Shaping an antibody Fv against an FHA domain-containing protein

The target, an FHA domain-containing protein from uncultured Acetatifactor sp.: MIGRKSGQGIPIQIEVYAGRCRNKTASLELHDRLTIGSAADCDIIFDDSEVAPLHSCIRVDGDQVYIEDLGSPQGTALNGMRIQGQNRLRSGETISIGPVEFGLRYARPERGIV

The starting antibody Fv: VH: QVQLQESGGGLVQPRGSLKLSCAASGFTFSDYWMNWVRQAPGKGLEWVARISSKEFSYATYYADSVRDRFTISRDDSQSMLYLQMNNLKTEDTGIYYCVRLNNNNQLDYWGQGTTLTVSS VL: DIQLTQSPSSLAVSAGEKVTMNCKSSQNDEDGIDYETDVAWYRQKPGQSPKLLIYWDDTRYSGVPDRFTGSGSGTDFTLTISSVQAEDLAVYYCKQNFYPPTFGGGTKLEIK

A model of the two together, with the target as the first chain:
């Protein structure tokens, strides 16, 4: 998290293309990880029987953002290709979990050099 | 080598219908999401529609300008992409490209295009 | 929807000269945060379909000559051609990848 103070999250915006998100995501921030699934305690909740209770997560590792599949039966795909465990997540990419599809953007940490 | 070849363009009157086809070869068609992109004469590019792979239940996506009038579909056994266009308007005139979406979320291979003219 | 504004709309240069063209994204929202997107660049020669040149802002697509360089981030993006050749006569489009994907209006490059 270059350019952010300790304890400050990375702002996240999602846009659902297919499926139904059950919770508000307007002020969502990534501090260490955000969970995605059908369980009520996930950070991003999709109401679908083909979405595992704890399906995938978005996480920070160093100065990079990753998408990780948490052993879901249906798997996690990035831009239409199933990932193996985890993959680097670039802002603006499309994530698919079962029949659910959504785009995700995040704000780049302030560095002054891009 | 990836090849995409569109066909089925032509001259149609307003409120008419036309179905475009795209034959794909040189890659495993069923693994890839596919798109239509159009270009009005002397104008820029406009994304029109997208269809996912079988793994993603052939989900369909449309630009607002064509929603409810156009239907994208595919036949993986024949490696074919289609665009059914109904209730055509003069602003639908242009070159229609069949385009592959790759795993980096990029429109990386484009066909040669087929021309639709909607004119009274 | 994210809108892309390209500038200049057209330009003419002599072969061997350096060319720079720009793409600026605008966001329709919301909380005042500048969310990132990535930009791709396409070349469309007269009578041909677009060809991908650059993706992820600055990554050359396979087979693209190194005279083409993409740069920029956030909302401001640049395509540079270090030494223009005759075959570079084309319209150049930027595209952003966030749904729905949108293209800039294009920059027409002519060779004197």
């Amino acid at each position: 998290m270059i350019g952010r103070k300790s304890g400050q999250g990375i702002p996240i915006q999602i846009e659902v293309y297919a499926g139904r998100c059950r919770n508000k995501t307007a002020s969502l921030e990534l501090h260490d990880r955000l969970t995605i699934g059908s369980a009520a305690d996930c950070d991003i909740i999709f109401d679908d029987s083909e979405v595992a209770p704890l399906h995938s997560c978005i996480r920070v590792d160093g100065d990079q953002v990753y998408i990780e599949d948490l052993g879901s039966p249906q798997g996690t795909a990035l831009n239409g290709m199933r990932i193996q465990g985890q993959n680097r997540l670039r802002s603006g990419e499309t994530i698919s979990i079962g029949p659910v599809e959504f785009g995700l953007r995040y704000a780049r940490p302030e560095r002054g050099i891009v | 080598q990836v090849q995409l070849q569109e066909s089925g363009g032509g001259l149609v009157q307003p409120r008419g219908s036309l179905k475009l086809s795209c034959a794909a070869s040189g890659f495993t068609f069923s693994d890839y999401w596919m798109n239509w992109v159009r270009q009005a004469p002397g104008k820029g590019l406009e994304w029109v529609a997208r269809i996912s792979s079988k793994e993603f239940s052939y989900a369909t996506y449309y630009a607002d300008s064509v929603r409810d009038r156009f239907t994208i579909s595919r036949d993986d056994s024949q490696s074919m992409l289609y665009l059914q266009m109904n209730n055509l308007k003069t602003e639908d005139t242009g070159i229609y490209y069949c385009v592959r979406l790759n795993n980096n979320n990029q429109l990386d291979y484009w066909g040669q295009g087929t021309t639709l003219t909607v004119s009274s | 929807d994210i809108q892309l504004t390209q500038s200049p709309s057209s330009l003419a240069v002599s072969a061997g000269e350096k060319v720079t063209m720009n793409c600026k994204s605008s966001q329709n929202d919301e909380d005042g945060i500048d969310y990132e997107t990535d930009v791709a660049w396409y070349r469309q020669k007269p009578g041909q379909s677009p060809k991908l040149l650059i993706y992820w802002d600055d990554t050359r697509y396979s087979g693209v000559p190194d005279r083409f360089t993409g740069s920029g981030s956030g909302t401001d993006f640049t395509l540079t051609i270090s030494s223009v050749q005759a075959e570079d006569l084309a319209v150049y489009y930027c595209k952003q990848n966030f749904y729905p994907p949108t293209f800039g209006g294009g920059t027409k490059l002519e060779i004197k």

The site is mostly strand surface, including target Q13, E15, Y17, G92 to T94, E101 and G103 to Y106, bordered by loops carrying P11, N79 to R82, R90, S91 and R108. Numbering runs sequentially along each chain. Every structure and outcome here is a computed prediction, untested by experiment. Each step mutates the best design so far, beginning with an Fv that has no reliably modelled position on the target.

Does pairing heavy-chain D31->R with light-chain Y35->F, at residues with no defined contacts yet, weaken or strengthen predicted binding? It weakens it. The pair reverses a charge in CDR-H1 and removes a hydroxyl in CDR-L1, but the Fv remains unplaced, so contacts offer no explanation.

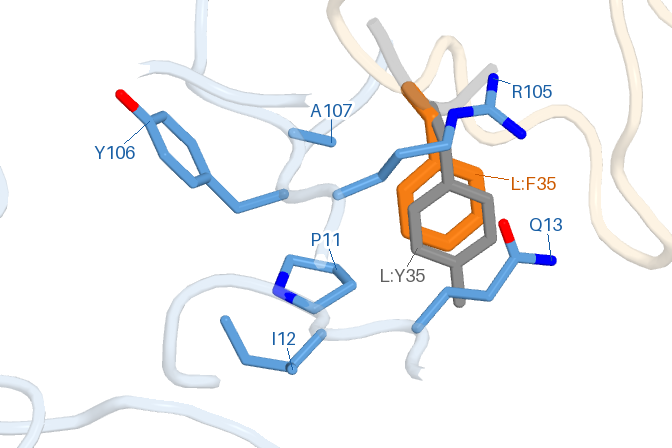
Light-chain Y35->F near target P11, Q13, R105 and Y106, with the old side chain gray, the new one orange and target residues blue. These views use one predicted model apiece and draw its polar contacts as dashes; a bond that most other predictions lack is treated as absent in the text.

Do heavy-chain E55->W and N105->Y, also without known partners, hurt predicted binding? Yes, they do. These aromatic rings in CDR-H2 and CDR-H3 produce no settled binding mode, and the starting design stays.

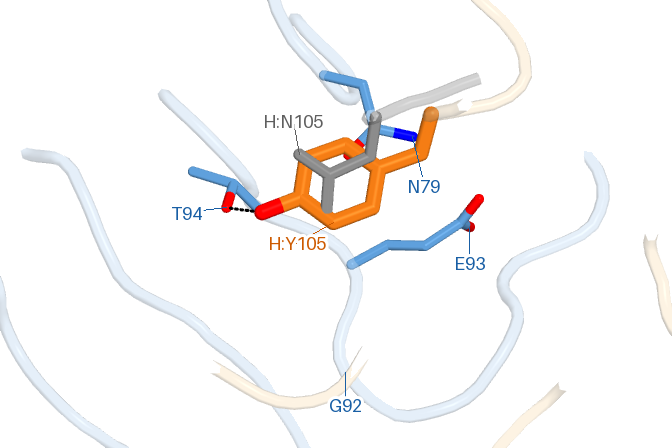
Heavy-chain N105->Y near target N79, G92, E93 and T94.

Do light-chain E36->N and Y99->E, whose original contacts are likewise undefined, undermine the modelled interaction? Yes, they set it back. A negative charge leaves CDR-L1 and another replaces a ring in CDR-L3. Without a dependable complex the cause is unclear, and both are dropped.

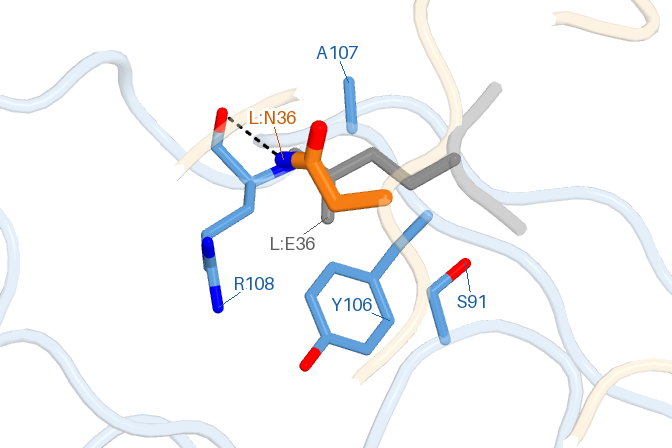
Light-chain E36->N near target S91, Y106, A107 and R108.

Does a variant with light-chain D29->N and Y99->F, again made on the unplaced starting Fv, retain less predicted affinity? No, it holds far more, and becomes the best design so far. The Fv now has a defined position, with light-chain N29 hydrogen-bonding to target R105 and light-chain F99 resting against target Y17. The neutral amide may help in an otherwise very acidic loop, and phenylalanine may suit ring packing, but their contributions cannot be separated.

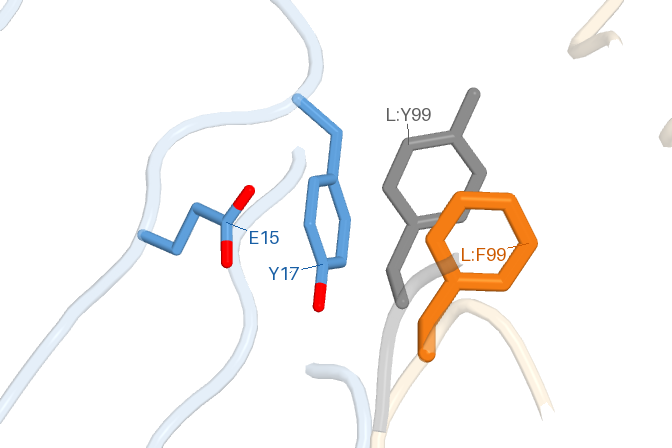
Light-chain Y99->F near target E15 and Y17.

Is the interaction likely to be reinforced by heavy-chain N102->D, which alters a residue grazing target N79, and light-chain Y35->F, which alters a ring lying against target P11, I12, Q13, R105 and Y106? No, it is predicted to suffer greatly, and neither is kept. Heavy-chain D102 still grazes target N79. Light-chain F35 keeps the ring's contacts and adds target A107, while light-chain F98 gains target L104. However, light-chain E36 loses its packing against target Y106 and its hydrogen bond to the target R108 backbone. The tyrosine hydroxyl may help position this part of CDR-L1, though the new heavy-chain charge could also be responsible.

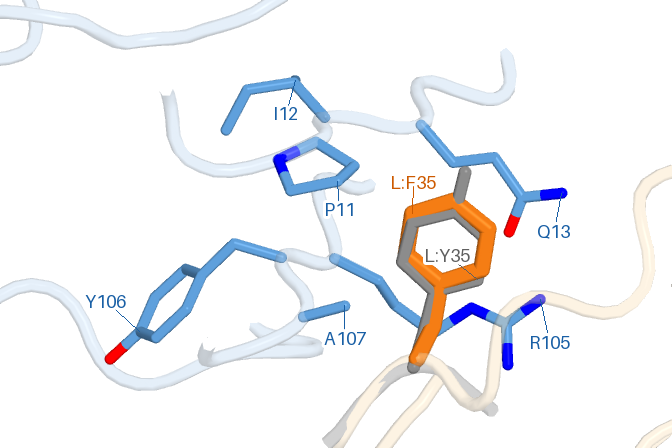
Light-chain Y35->F near target P11, R105, Y106 and A107.

Do light-chain Y35->H, in that same target patch, and light-chain F99->L, against target Y17, weaken or strengthen predicted binding? They weaken it sharply and are discarded. The Fv can no longer be placed reliably. Histidine is smaller than tyrosine and leucine lacks a flat ring, so either could spoil the packing.

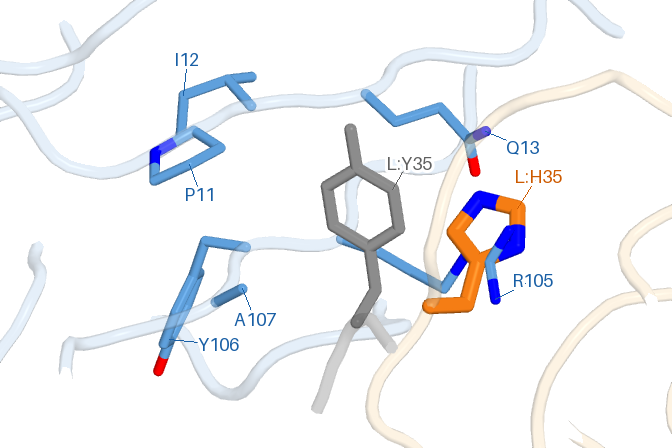
Light-chain Y35->H, laid onto the earlier design's pose, near target P11, Q13, R105 and Y106.

Heavy-chain N102 only brushes target N79, while light-chain F98 in CDR-L3 lies against target G92, G103 and R105. Do heavy-chain N102->Q and light-chain F98->W hurt predicted binding? No, they help, and both are carried forward. Heavy-chain Q102 has no consistent contact, but light-chain W98 keeps the old partners and adds target E15 and L104. Heavy-chain Y61 also comes to rest on target Y17. Glycines can leave room for a broad ring, so the larger indole is a plausible source of the gain, although it is not tested alone.

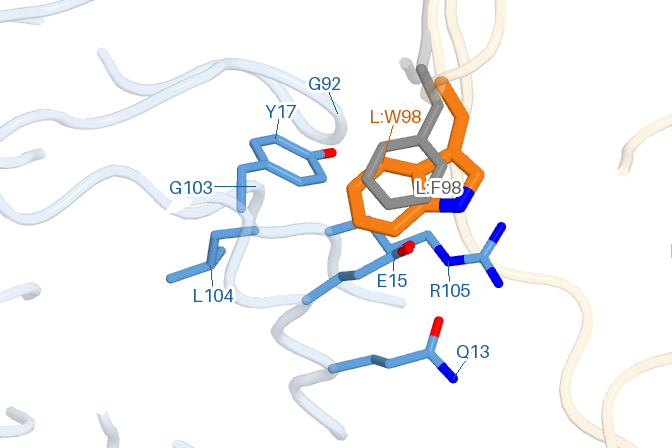
Light-chain F98->W near target E15, G92, G103, L104 and R105.

Heavy-chain N104 skims target N79, and light-chain I33 sits against target P11. Do heavy-chain N104->T and light-chain I33->N undermine what the best design so far does well? Yes, predicted binding falls, and neither stays. Heavy-chain T104 makes only glancing contact with target N79 and E93. Light-chain N33 still meets target P11, but light-chain E36 loses its hydrogen bond to the target R108 backbone. A polar amide probably suits proline's nonpolar ring less well than isoleucine does, though the threonine may share the blame.

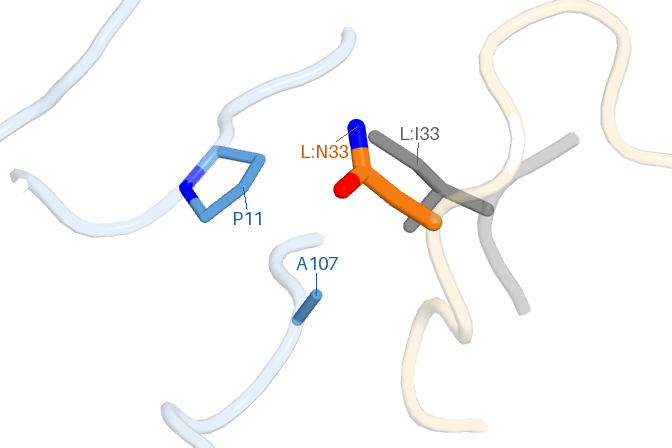
Light-chain I33->N near target P11 and A107.

Light-chain Y35 spans target P11 to Q13, R105 and Y106, and light-chain W98 covers the patch around target G103. Does the variant with light-chain Y35->F and W98->F retain less predicted affinity? Yes, much less, and it is set aside. No dependable complex emerges. Phenylalanine at light-chain 98 allows a defined complex in earlier steps, which casts suspicion on the missing hydroxyl or on the combination.

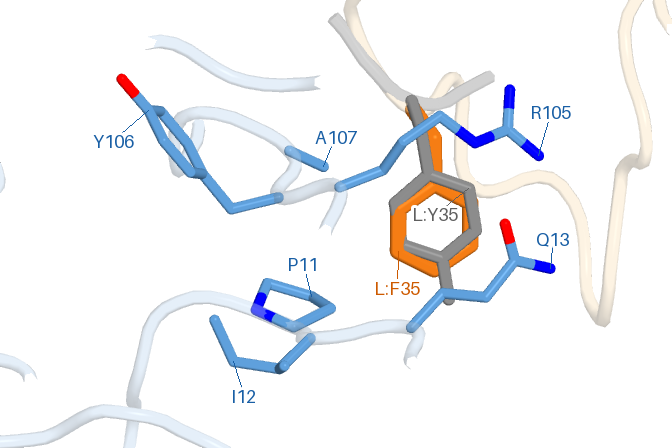
Light-chain Y35->F near target P11, I12, Q13 and R105.

Is the interaction likely to be reinforced by light-chain Y35->L, replacing the ring that spans those two target stretches, together with light-chain D38->E, lengthening a residue that just reaches target S91? No, a large loss is predicted, so both are dropped. The Fv's position becomes uncertain. Leucine may be unable to match the tyrosine's flat surface and polar tip, and the longer acid could add strain.

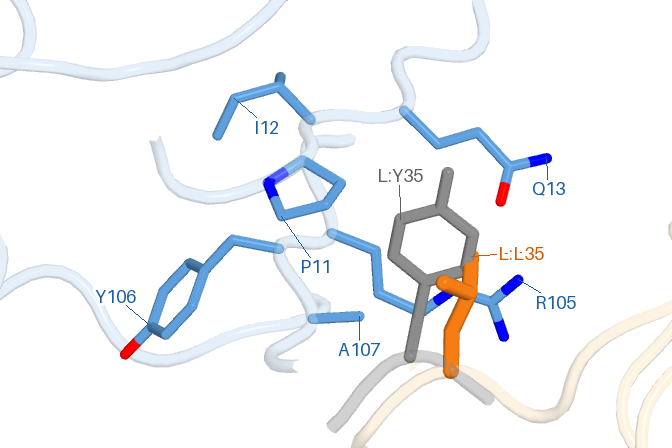
Light-chain Y35->L near target P11, Q13, R105 and Y106.

Heavy-chain E55 forms a salt bridge with target R82, and light-chain Y35 still occupies its patch by target P11 and R105. Do heavy-chain E55->Q and light-chain Y35->F weaken or strengthen predicted binding? They weaken it greatly, and neither is kept. The variant has no settled placement. Both mutations roughly preserve shape, suggesting that the charge, the hydroxyl or both matter.

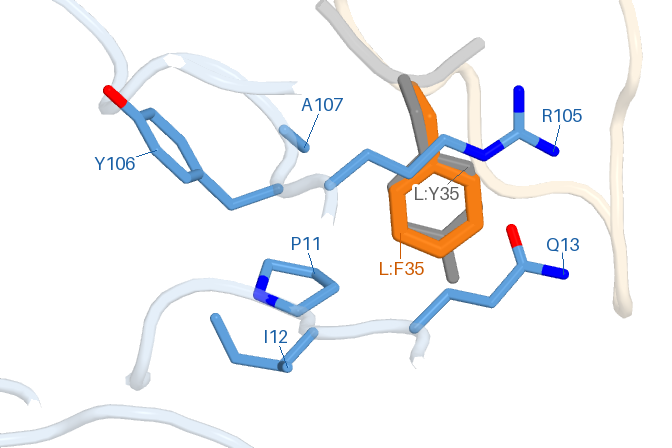
Light-chain Y35->F near target I12, Q13, Y106 and A107.

Heavy-chain F56 nestles against target A77, G80 and S96. Does heavy-chain F56->R hurt predicted binding when combined with light-chain Y35->L, at the ring beside target P11 and R105? Yes, severely, and the pair is discarded. Again no reliable complex forms. Arginine may fit poorly where a ring covers small residues, but light-chain L35 appears in another large loss, so the arginine's own effect is unknown.

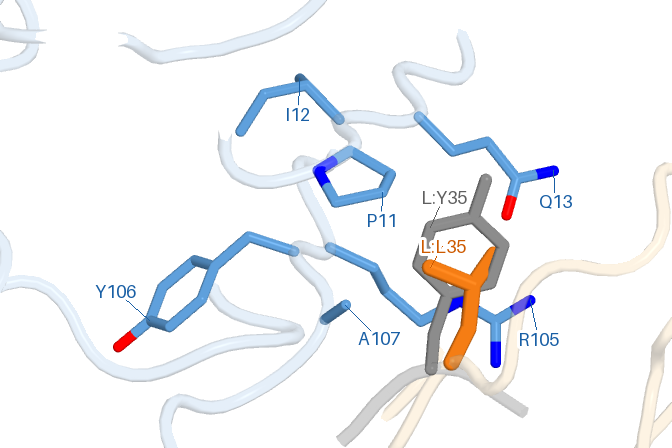
Light-chain Y35->L near target P11, I12, R105 and A107.

Does heavy-chain S52->E, at a CDR-H2 residue with no lasting target contact, undermine the best design so far? No, it builds on it, improving predicted binding, and is carried forward. Heavy-chain E52 lies near target E101, where like charges should repel, so its direct contact does not explain the gain. Heavy-chain W33, however, gains packing against target N79 and T94. This lone mutation may therefore act indirectly, by seating that tryptophan better.

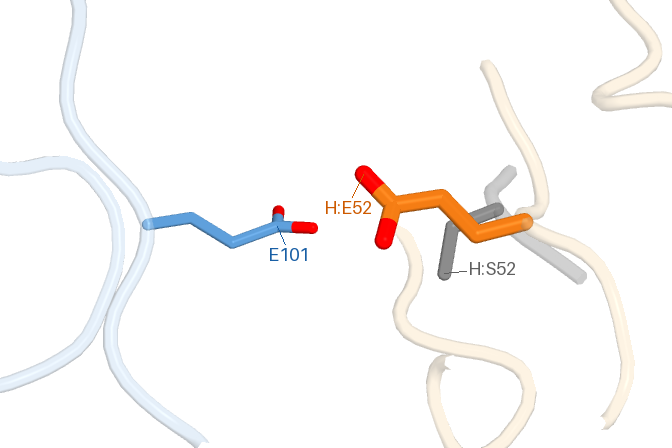
Heavy-chain S52->E near target E101.

Does the light-chain E30->D variant, which shortens a residue with no regular target partner, retain less predicted affinity? No, it retains about the same, and the mutation is not adopted. The aspartate finds no regular partner either, and keeping the charge at an unengaged position probably changes little.

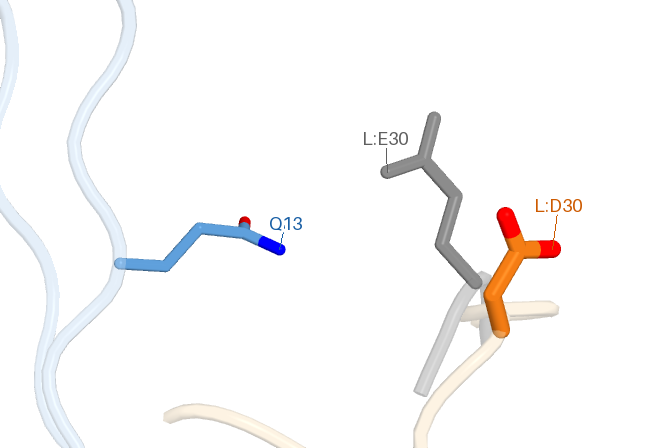
Light-chain E30->D near target Q13.

The best design overall carries heavy-chain S52->E and N102->Q with light-chain D29->N, F98->W and Y99->F. It is predicted to bind far better than the start, through a confidently modelled interface.

Its sequence: VH: QVQLQESGGGLVQPRGSLKLSCAASGFTFSDYWMNWVRQAPGKGLEWVARIESKEFSYATYYADSVRDRFTISRDDSQSMLYLQMNNLKTEDTGIYYCVRLQNNNQLDYWGQGTTLTVSS VL: DIQLTQSPSSLAVSAGEKVTMNCKSSQNNEDGIDYETDVAWYRQKPGQSPKLLIYWDDTRYSGVPDRFTGSGSGTDFTLTISSVQAEDLAVYYCKQNWFPPTFGGGTKLEIK

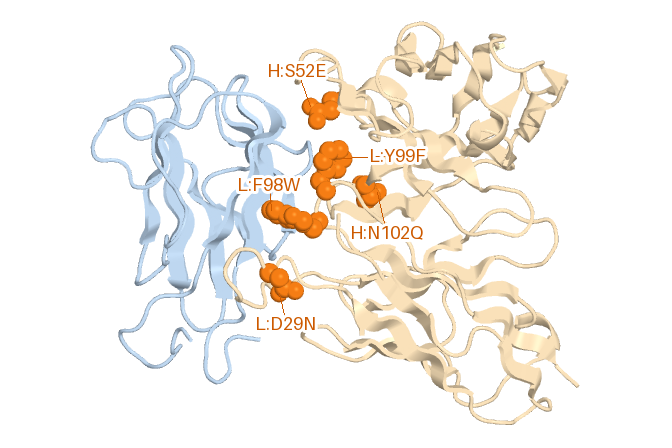
The whole final complex, with the target pale blue, the binder pale orange and side chains that differ from the start as orange spheres.

The predictions favor light-chain aromatics across the target's strands: tyrosine at 35 against target P11 to Q13, R105 and Y106, tryptophan at 98 over target G92 and G103, and phenylalanine at 99 against target Y17. Around them, nonpolar light-chain I33 meets target P11, light-chain W56 meets target R90, and light-chain E36 supplies backbone hydrogen bonds and a salt bridge to target R108. Neutral light-chain N29 belongs to the pair giving the largest gain, though its hydrogen bond is not among the final contacts.

On the heavy chain, the favored design sets the W33 and F56 rings around target G80, N103 and N105 against target N79, acidic E55 opposite target R82, and framework Y61 against target Y17 and E101. Glutamate is preferred to serine at heavy-chain 52 despite the nearby like charge.

Above all, the predictions argue against replacing light-chain Y35. Phenylalanine, histidine and leucine fare worse every time, although always alongside a second mutation. With less evidence, they also discourage making light-chain I33 polar or removing the charges of light-chain E36 and heavy-chain E55.